Client: The target is the LysM peptidoglycan-binding domain-containing protein from Nakamurella alba.

Target sequence: MEPPQQPAPPVVQPPEPAEVVVLRGDTLWGIAAAHLPTGATDAEIDTAWRAWYVANRQVIGDEPDLLLPGQRLTAPAPGDTAPPGGQP

Starting antibody Fv, numbered sequentially along each chain: VH: EVKLEESGGGLVQPGGSMKLSCVASGIDFDENAMSWVRQSPEKGLEWVAEIVAEENDYATHYAASVKGRFTISRDDSKSSVYLQMNNLRPEDTGIYYCTTYEYDGIYGEYWGQGTSLTVSS VL: DIVLTQSPASLAVSLGQRATISCRASESLTKHGRKQLNWFQQRPGQPPKLLIYAISYLASGVPARFSGSGSGTDFSLNIHPMEEDDTAMYFCQQASPDTVTFGGGTKLEIK

The two are predicted to dock like this:
């Protein structure tokens, strides 16, 4: 019995980076928390928002707490997470 | 130039209904959140409602004083935002402004001229 | 809700002098990485117009004689030198995740 010819797998494209528009009242903390699974710890959120800042530094600038409504942010890729305080 | 033009205000009795409209030009309407803010001599400026863009699932938010009575909606094909107001009260009297904000390297916040609503017997 | 209290309610300033308007919030507006405290000017018969965003940044076309400052619960709008066109109502505004609120306004006029 010959093995059946396997059909070509469906083309799976890598997920597009999520784009988030900053709404009034948003913070990087809040945006990062909303993109983590339910029940994320404060430590997990702290790590995540720093990754959001690194990925969006060109838009946000040098002040991570100067987040302006209408700015467009790109979600960090899974490998973009920086450790807390890890850059020289 | 961003331009917001409100319409639909007028005189209405308590318990009545009214629908306000606002047409926007000079912005990418389908990317911007839209809001209503009202102004009266007694209460000053008071945020009323907001509807965000399609990419945020058109989420809506309301001030506690209007929740359950007012409904904000939008039609991106007409660059328009609406405020359906039901069970109107004298306290709803005021000038209603359509507002939006955008970021294009600098933050901007834009207001229309307002449309007047009077709720009176 | 966050309450914004402006003072004074009314202010008269001579041409060329300094006008200072205060806005006090019922809780800190700068903790948790927020800086969404704005100032608006409303001339008689006109809608409000944005002057200052994010505490201290001038909106497009606003002259440098306007400035904003503050942190925590205490914020100020400063106008120097005062000019005739500055006769208006001035409002502070904050945004938080739950609400947008405004101060009660300050009427500014030429002395």
């Amino acid at each position: 019995m010959e093995p059946p010819q396997q059909p070509a797998p469906p083309v799976v494209q890598p997920p597009e980076p999520a784009e988030v528009v900053v709404l009034r009242g948003d913070t990087l903390w809040g945006i990062a928390a909303a993109h983590l699974p339910t029940g994320a710890t404060d430590a997990e959120i702290d790590t995540a928002w720093r990754a959001w800042y690194v990925a969006n530094r060109q838009v946000i600038g040098d002040e991570p707490d100067l987040l302006l409504p209408g700015q467009r942010l790109t979600a960090p890729a899974p490998g973009d997470t920086a450790p807390p305080g890890g850059q020289p | 130039e961003v331009k917001l033009e409100e319409s639909g205000g007028g005189l209405v009795q308590p318990g009545g209904s009214m629908k306000l409209s606002c047409v926007a030009s000079g912005i990418d309407f389908d990317e911007n959140a839209m809001s209503w803010v009202r102004q009266s001599p007694e209460k000053g400026l008071e945020w009323v409602a907001e509807i965000v863009a399609e990419e945020n699932d058109y989420a809506t938010h309301y001030a506690a004083s209007v929740k359950g009575r007012f409904t904000i909606s939008r039609d991106d094909s007409k660059s328009s935002v609406y405020l359906q107001m039901n069970n109107l009260r004298p306290e709803d009297t005021g000038i209603y402004y359509c507002t939006t904000y955008e970021y294009d390297g600098i933050y901007g916040e834009y207001w229309g001229q307002g449309t007047s609503l009077t709720v009176s017997s | 809700d966050i309450v914004l209290t402006q003072s004074p309610a009314s202010l008269a300033v001579s041409l060329g002098q300094r006008a200072t308007i205060s806005c006090r919030a019922s809780e800190s507006l700068t903790k948790h990485g927020r800086k969404q405290l704005n100032w608006f000017q409303q001339r008689p018969g006109q809608p409000p117009k944005l002057l200052i965003y994010a505490i201290s940044y001038l909106a497009s076309g606003v002259p440098a004689r306007f400035s904003g400052s503050g942190s925590g619960t205490d914020f100020s709008l400063n106008i120097h030198p005062m000019e005739e066109d500055d006769t208006a109502m001035y409002f502070c505004q904050q945004a938080s995740p739950d609400t947008v609120t405004f101060g009660g306004g300050t009427k500014l006029e030429i002395k």

Consultant: All structures and changes in binding here are predictions, not measurements.

Client: The first trial is heavy-chain Y101K, in CDR-H3. Tyr101 hydrogen-bonds to the backbone of target Arg24 and lies against Arg24, Pro69 and Gly70. What happens?

Consultant: It ranks far lower, and no reliable binding pose emerges. Lysine probably suffers both from lacking the ring and from bringing a positive charge near that arginine.

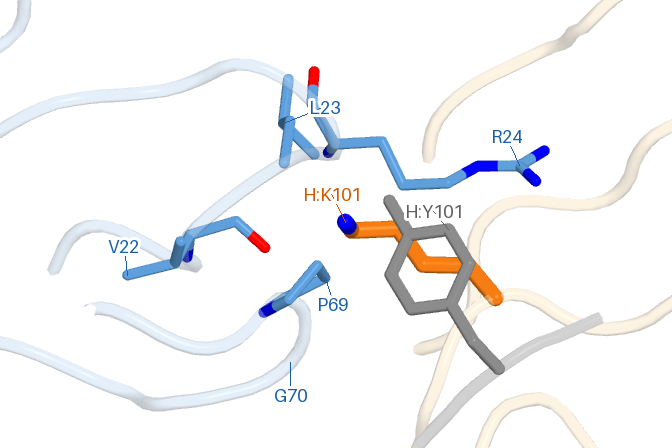
Heavy-chain Y101K overlaid on the earlier pose near target Arg24, Pro69 and Gly70, with the old side chain gray, the new one orange and target residues blue. Dashes in these pictures mark polar contacts in a single prediction; only those that persist from model to model count as bonds in the text.

Client: What about light-chain Y53W? This framework tyrosine rests against target Leu68.

Consultant: The swap is predicted to strengthen binding and enters the working design. Trp53 still meets Leu68, plausibly covering it better with a broader ring. Light-chain His32 also reaches target Trp29, although heavy-chain Glu31 loses its salt bridge to target Arg72.

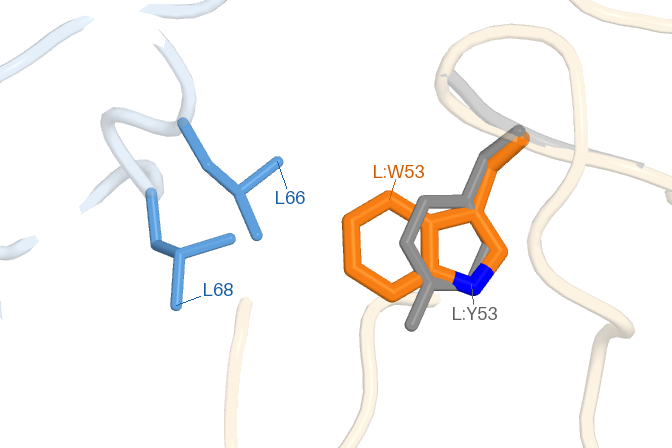
Light-chain Y53W beside target Leu66 and Leu68, with the old binder overlaid on the new pose.

Client: Next come heavy-chain N56W, Y101F and Y107F together. Asn56 touches target Leu23, Tyr101 holds Arg24 and Pro69, and Tyr107 also meets Pro69.

Consultant: The set is predicted to diminish binding and is dropped. The antibody repositions, with Trp56 adding target Val21 and Phe107 adding Leu68. However, Phe101 keeps only Pro69, and heavy-chain Glu109 loses its salt bridge to Arg24. A looser hold on that arginine may be the cost, but no single swap can be blamed.

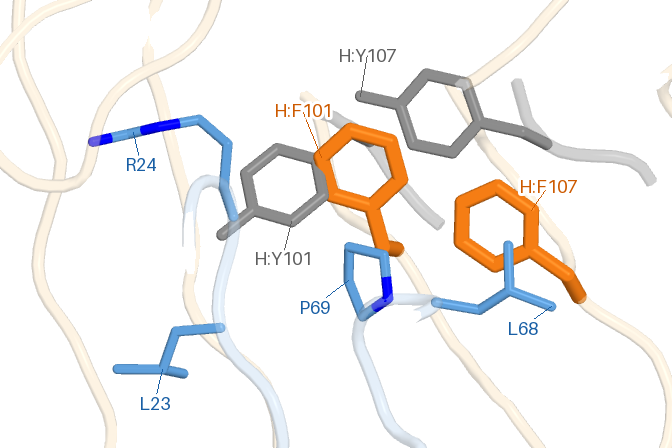
Heavy-chain Y101F and Y107F with target Leu23, Arg24, Leu68 and Pro69.

Client: How does light-chain A95S fare? Ala95, in CDR-L3, sits against target Arg24.

Consultant: It is far inferior by the score. Ser95 still touches Arg24, so the contacts don't explain the drop. Perhaps a hydroxyl is poorly accommodated here.

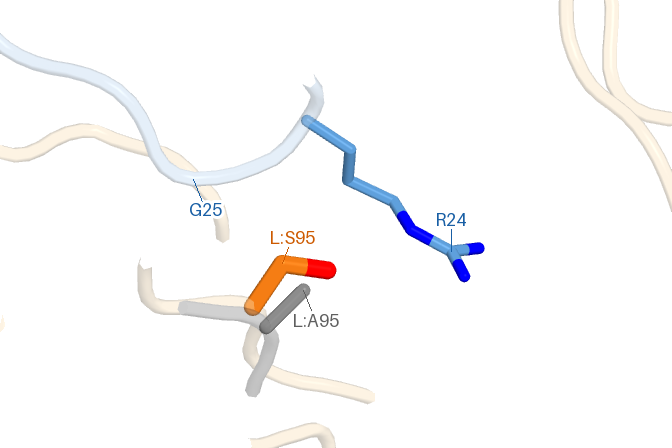
Light-chain A95S beside target Arg24 and Gly25.

Client: Consider heavy-chain N56Y, Y101F and Y103L. Asn56 contacts target Leu23, Tyr101 binds Arg24 and Pro69, and Tyr103 covers Leu68 and Pro69.

Consultant: Together they are predicted to be very damaging, leaving the antibody without a convincing placement. Losing the Tyr101 hydroxyl and the Tyr103 ring could both matter, but their effects can't be separated from that of N56Y.

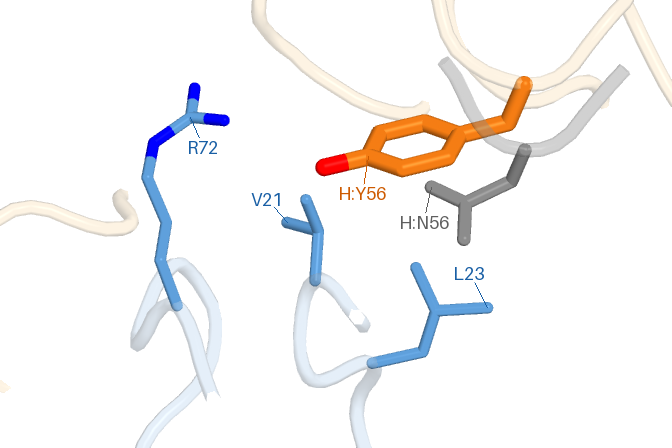
Heavy-chain N56Y overlaid on the earlier pose, near target Val21, Leu23 and Arg72.

Client: And heavy-chain Y101Q and E109Q with light-chain R34N? Tyr101 hydrogen-bonds to target Arg24, Glu109 forms a salt bridge with it, and Arg34 touches target Thr27.

Consultant: This combination ranks much lower, and the complex can't be modelled with confidence. Removing both a ring and a negative charge around Arg24 is a likely cause, though the trial isolates neither.

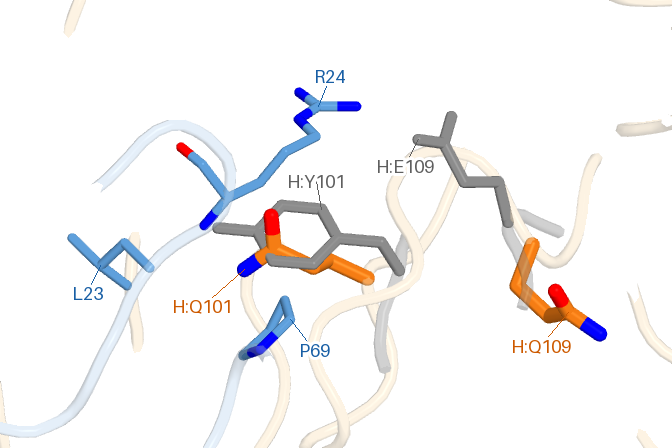
Heavy-chain Y101Q and E109Q overlaid on the earlier pose, with target Leu23, Arg24 and Pro69.

Client: Now take light-chain R34N, Y57R and P97R. Arg34 contacts target Thr27, Tyr57 hydrogen-bonds to Glu63 and touches Leu66, and Pro97 lies against Gly25.

Consultant: The trio is predicted to boost binding, and all three join the working design. Asn34 makes a backbone-to-backbone hydrogen bond with target Asp65, and Arg57 forms a salt bridge with Glu63. Arg97 stretches along Leu23, Gly25 and Asp26, hydrogen-bonding to the Arg24 backbone and pairing with the charge of Asp26. Heavy-chain Glu50 gives up its salt bridge to Arg24. Matching the target's acidic loop residues probably helps, but the credit belongs to the group.

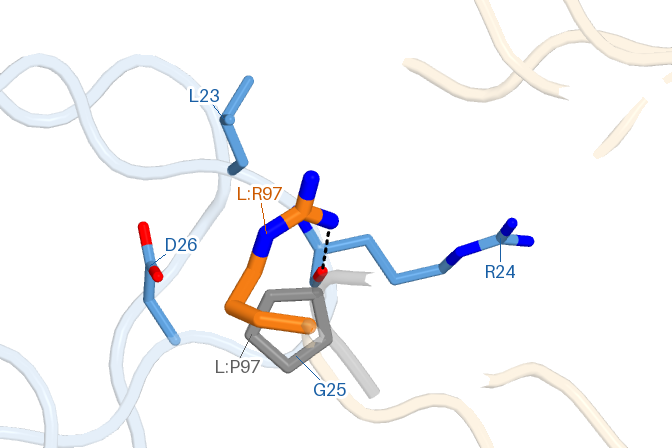
Light-chain P97R with target Leu23, Arg24, Gly25 and Asp26.

Client: What does light-chain W53L do, given that Trp53 leans on target Leu68?

Consultant: It is predicted to weaken binding, so Trp53 stays. Leucine still reaches Leu68, but the bonds from heavy-chain Glu109 to target Arg24 and from light-chain Asn34 to target Asp65 disappear. Since tryptophan outranks both tyrosine and leucine, a large flat surface seems to suit this spot.

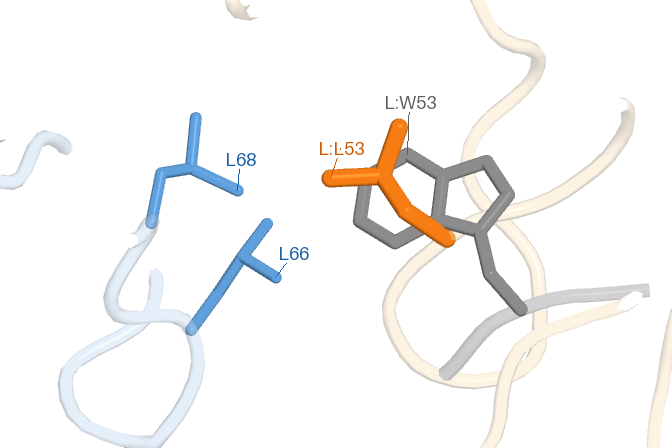
Light-chain W53L beside target Leu66 and Leu68.

Client: Then there is heavy-chain N56L, in CDR-H2. Asn56 now hydrogen-bonds to the backbone of target Val21 as well as touching Leu23.

Consultant: The variant ranks lower. Leu56 keeps the Leu23 contact, but its side chain cannot make the hydrogen bond, and neighbouring heavy-chain Glu55 loses touch with Val21. The exposed backbone of this target strand appears to prefer a polar partner.

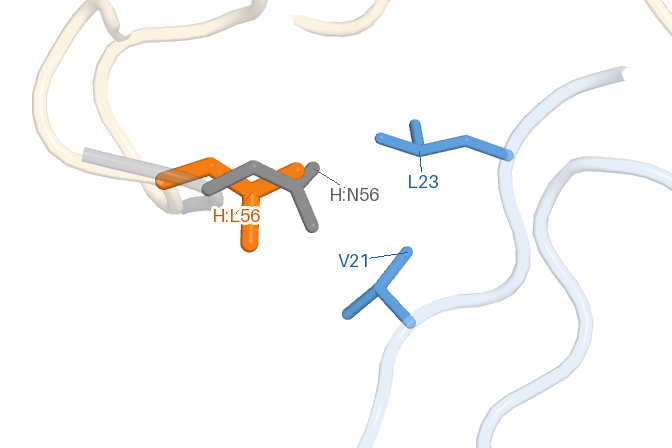
Heavy-chain N56L next to target Val21 and Leu23.

Client: What about heavy-chain Y101G? Tyr101 still bonds to the backbone of target Arg24 and rests against Arg24 and Pro69.

Consultant: Predicted binding is greatly diminished. Gly101 makes no lasting contact and the antibody settles differently, with heavy-chain Tyr103, Tyr107 and Glu109 letting go of target Leu68, Pro69 and Arg24 respectively. Given the lysine result too, Tyr101 seems to anchor the loop with a ring and hydrogen bond that neither substitute reproduces.

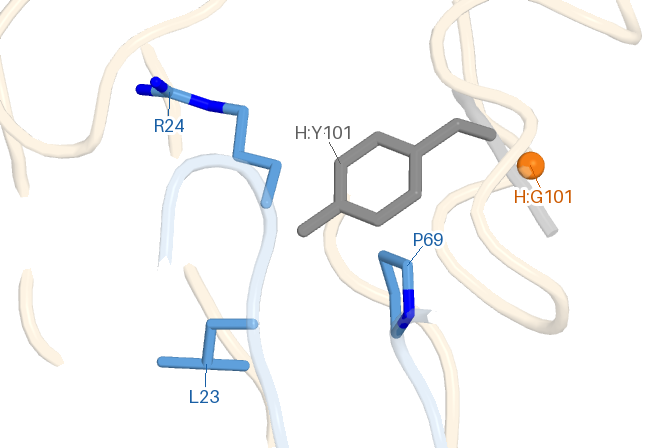
Heavy-chain Y101G with target Leu23, Arg24 and Pro69.

Client: Suppose heavy-chain E109D comes with light-chain W53Y and R97P. Glu109 pairs with target Arg24, Trp53 meets Leu68, and Arg97 spans Leu23 to Asp26.

Consultant: That is far inferior by the score. Asp109 has no consistent target contact, Tyr53 retains Leu68, and Pro97 touches only Gly25. The lost salt bridges to Arg24 and Asp26 may explain it, but the shares are unclear.

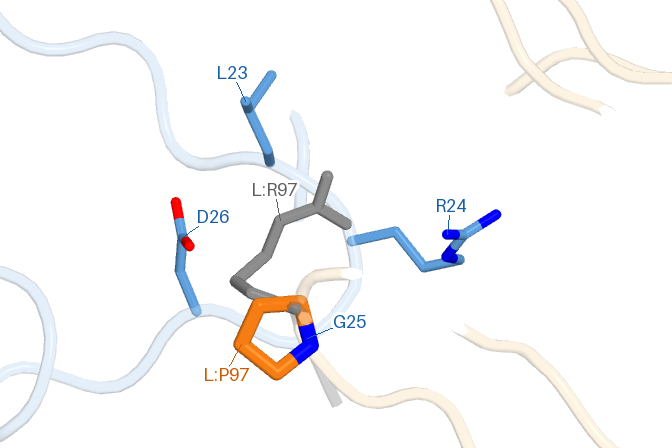
Light-chain R97P with target Leu23, Arg24, Gly25 and Asp26.

Client: And heavy-chain E109D alone, replacing the glutamate that pairs with target Arg24?

Consultant: Even alone, it is predicted to weaken binding sharply. Aspartate keeps the charge but is one carbon shorter, and apparently cannot reach Arg24. Heavy-chain Glu50 regains its salt bridge to that arginine without rescuing the design, suggesting that the placement of the charge matters.

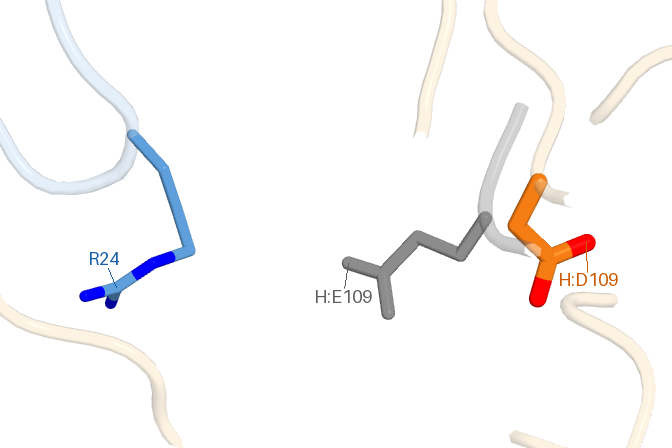
Heavy-chain E109D and target Arg24.

Client: How about light-chain S96F? Ser96, in CDR-L3, only grazes target Arg24 and Gly25.

Consultant: The swap is predicted to be highly damaging. Phe96 finds no stable partner on the target, while light-chain Arg97 next door loses its hydrogen bond to Arg24, and Asn34 its bond to target Asp65. The bulky ring may disturb how the light-chain loops sit.

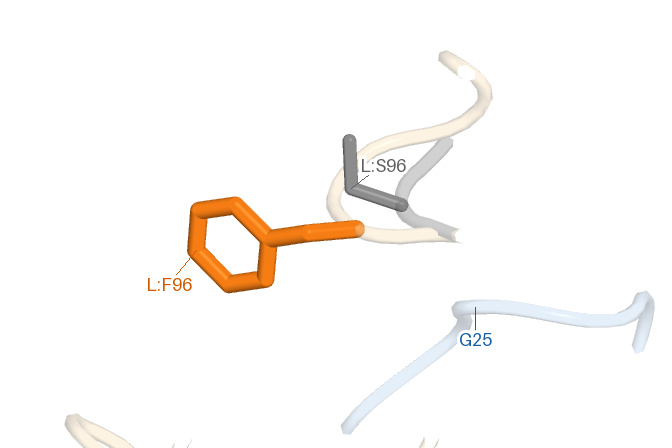
Light-chain S96F near target Gly25.

Client: Next is light-chain N34H, in CDR-L1. The Asn34 backbone hydrogen-bonds to the backbone of target Asp65.

Consultant: It is predicted to be tolerated, ranking about level, so the working design keeps Asn34. His34 preserves the bond and also rests against Asp65. A bond between backbones plausibly depends little on which of these side chains is present.

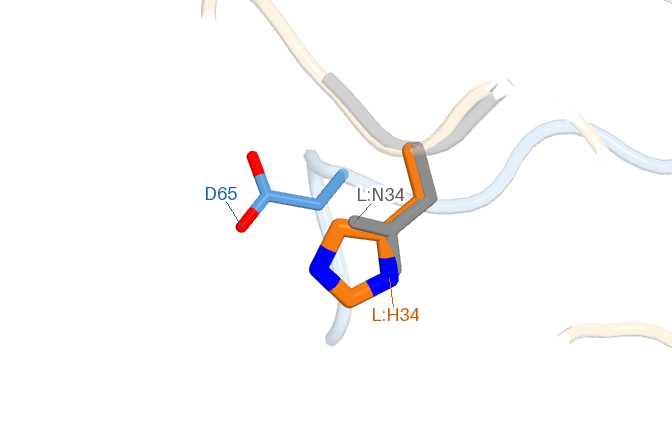
Light-chain N34H beside target Asp65.

Client: What of heavy-chain Y107F with light-chain Q36F and A95S? Tyr107 touches target Pro69, while Gln36 and Ala95 both contact Arg24.

Consultant: The set ranks far lower and yields no trustworthy pose. A95S was already very costly alone in an earlier design and might suffice here, so little can be concluded about either phenylalanine.

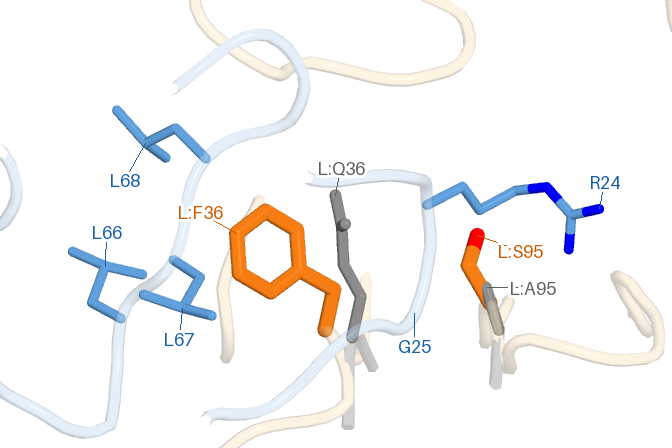
Light-chain Q36F and A95S with target Arg24, Gly25, Leu66, Leu67 and Leu68.

Client: Which design comes out best overall?

Consultant: The one carrying light-chain R34N, Y53W, Y57R and P97R, with the heavy chain unchanged. It ranks far higher than the start, and its interface is predicted with moderate confidence.

Final sequences: VH: EVKLEESGGGLVQPGGSMKLSCVASGIDFDENAMSWVRQSPEKGLEWVAEIVAEENDYATHYAASVKGRFTISRDDSKSSVYLQMNNLRPEDTGIYYCTTYEYDGIYGEYWGQGTSLTVSS VL: DIVLTQSPASLAVSLGQRATISCRASESLTKHGNKQLNWFQQRPGQPPKLLIWAISRLASGVPARFSGSGSGTDFSLNIHPMEEDDTAMYFCQQASRDTVTFGGGTKLEIK

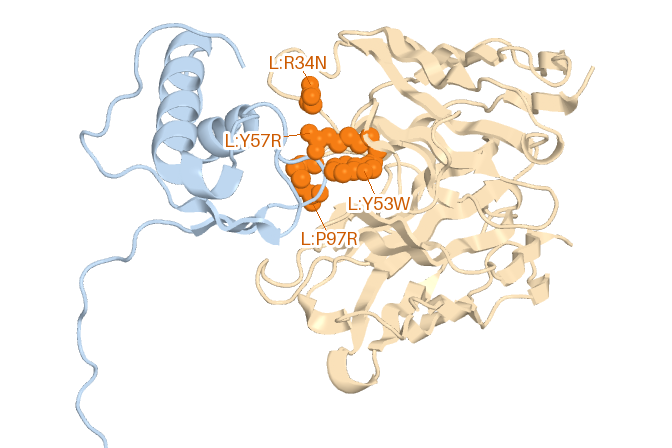
The whole final complex, with the target pale blue, the binder pale orange and the side chains that differ from the start as orange spheres.

Client: So what does this target want from a binder?

Consultant: Above all, the predictions favor a close fit around target Arg24: tyrosine at heavy-chain 101, the full reach of glutamate at heavy-chain 109, and small residues at light-chain 95 and 96, namely alanine and serine. Around target Leu68 and Pro69 they favor aromatic rings, with tryptophan at light-chain 53 and the retained heavy-chain Tyr103 and Tyr107, though those tyrosines are never varied alone.

At the edges, they favor asparagine at heavy-chain 56 for the target's Val21 backbone. Arginines at light-chain 57 and 97, facing target Glu63 and Asp26, are supported as a group with Asn34, where histidine serves about equally. The changes to avoid are replacing heavy-chain Tyr101, shortening Glu109 or putting leucine at 56, and on the light chain, shrinking Trp53, adding a hydroxyl at 95 or placing a bulky ring at 96.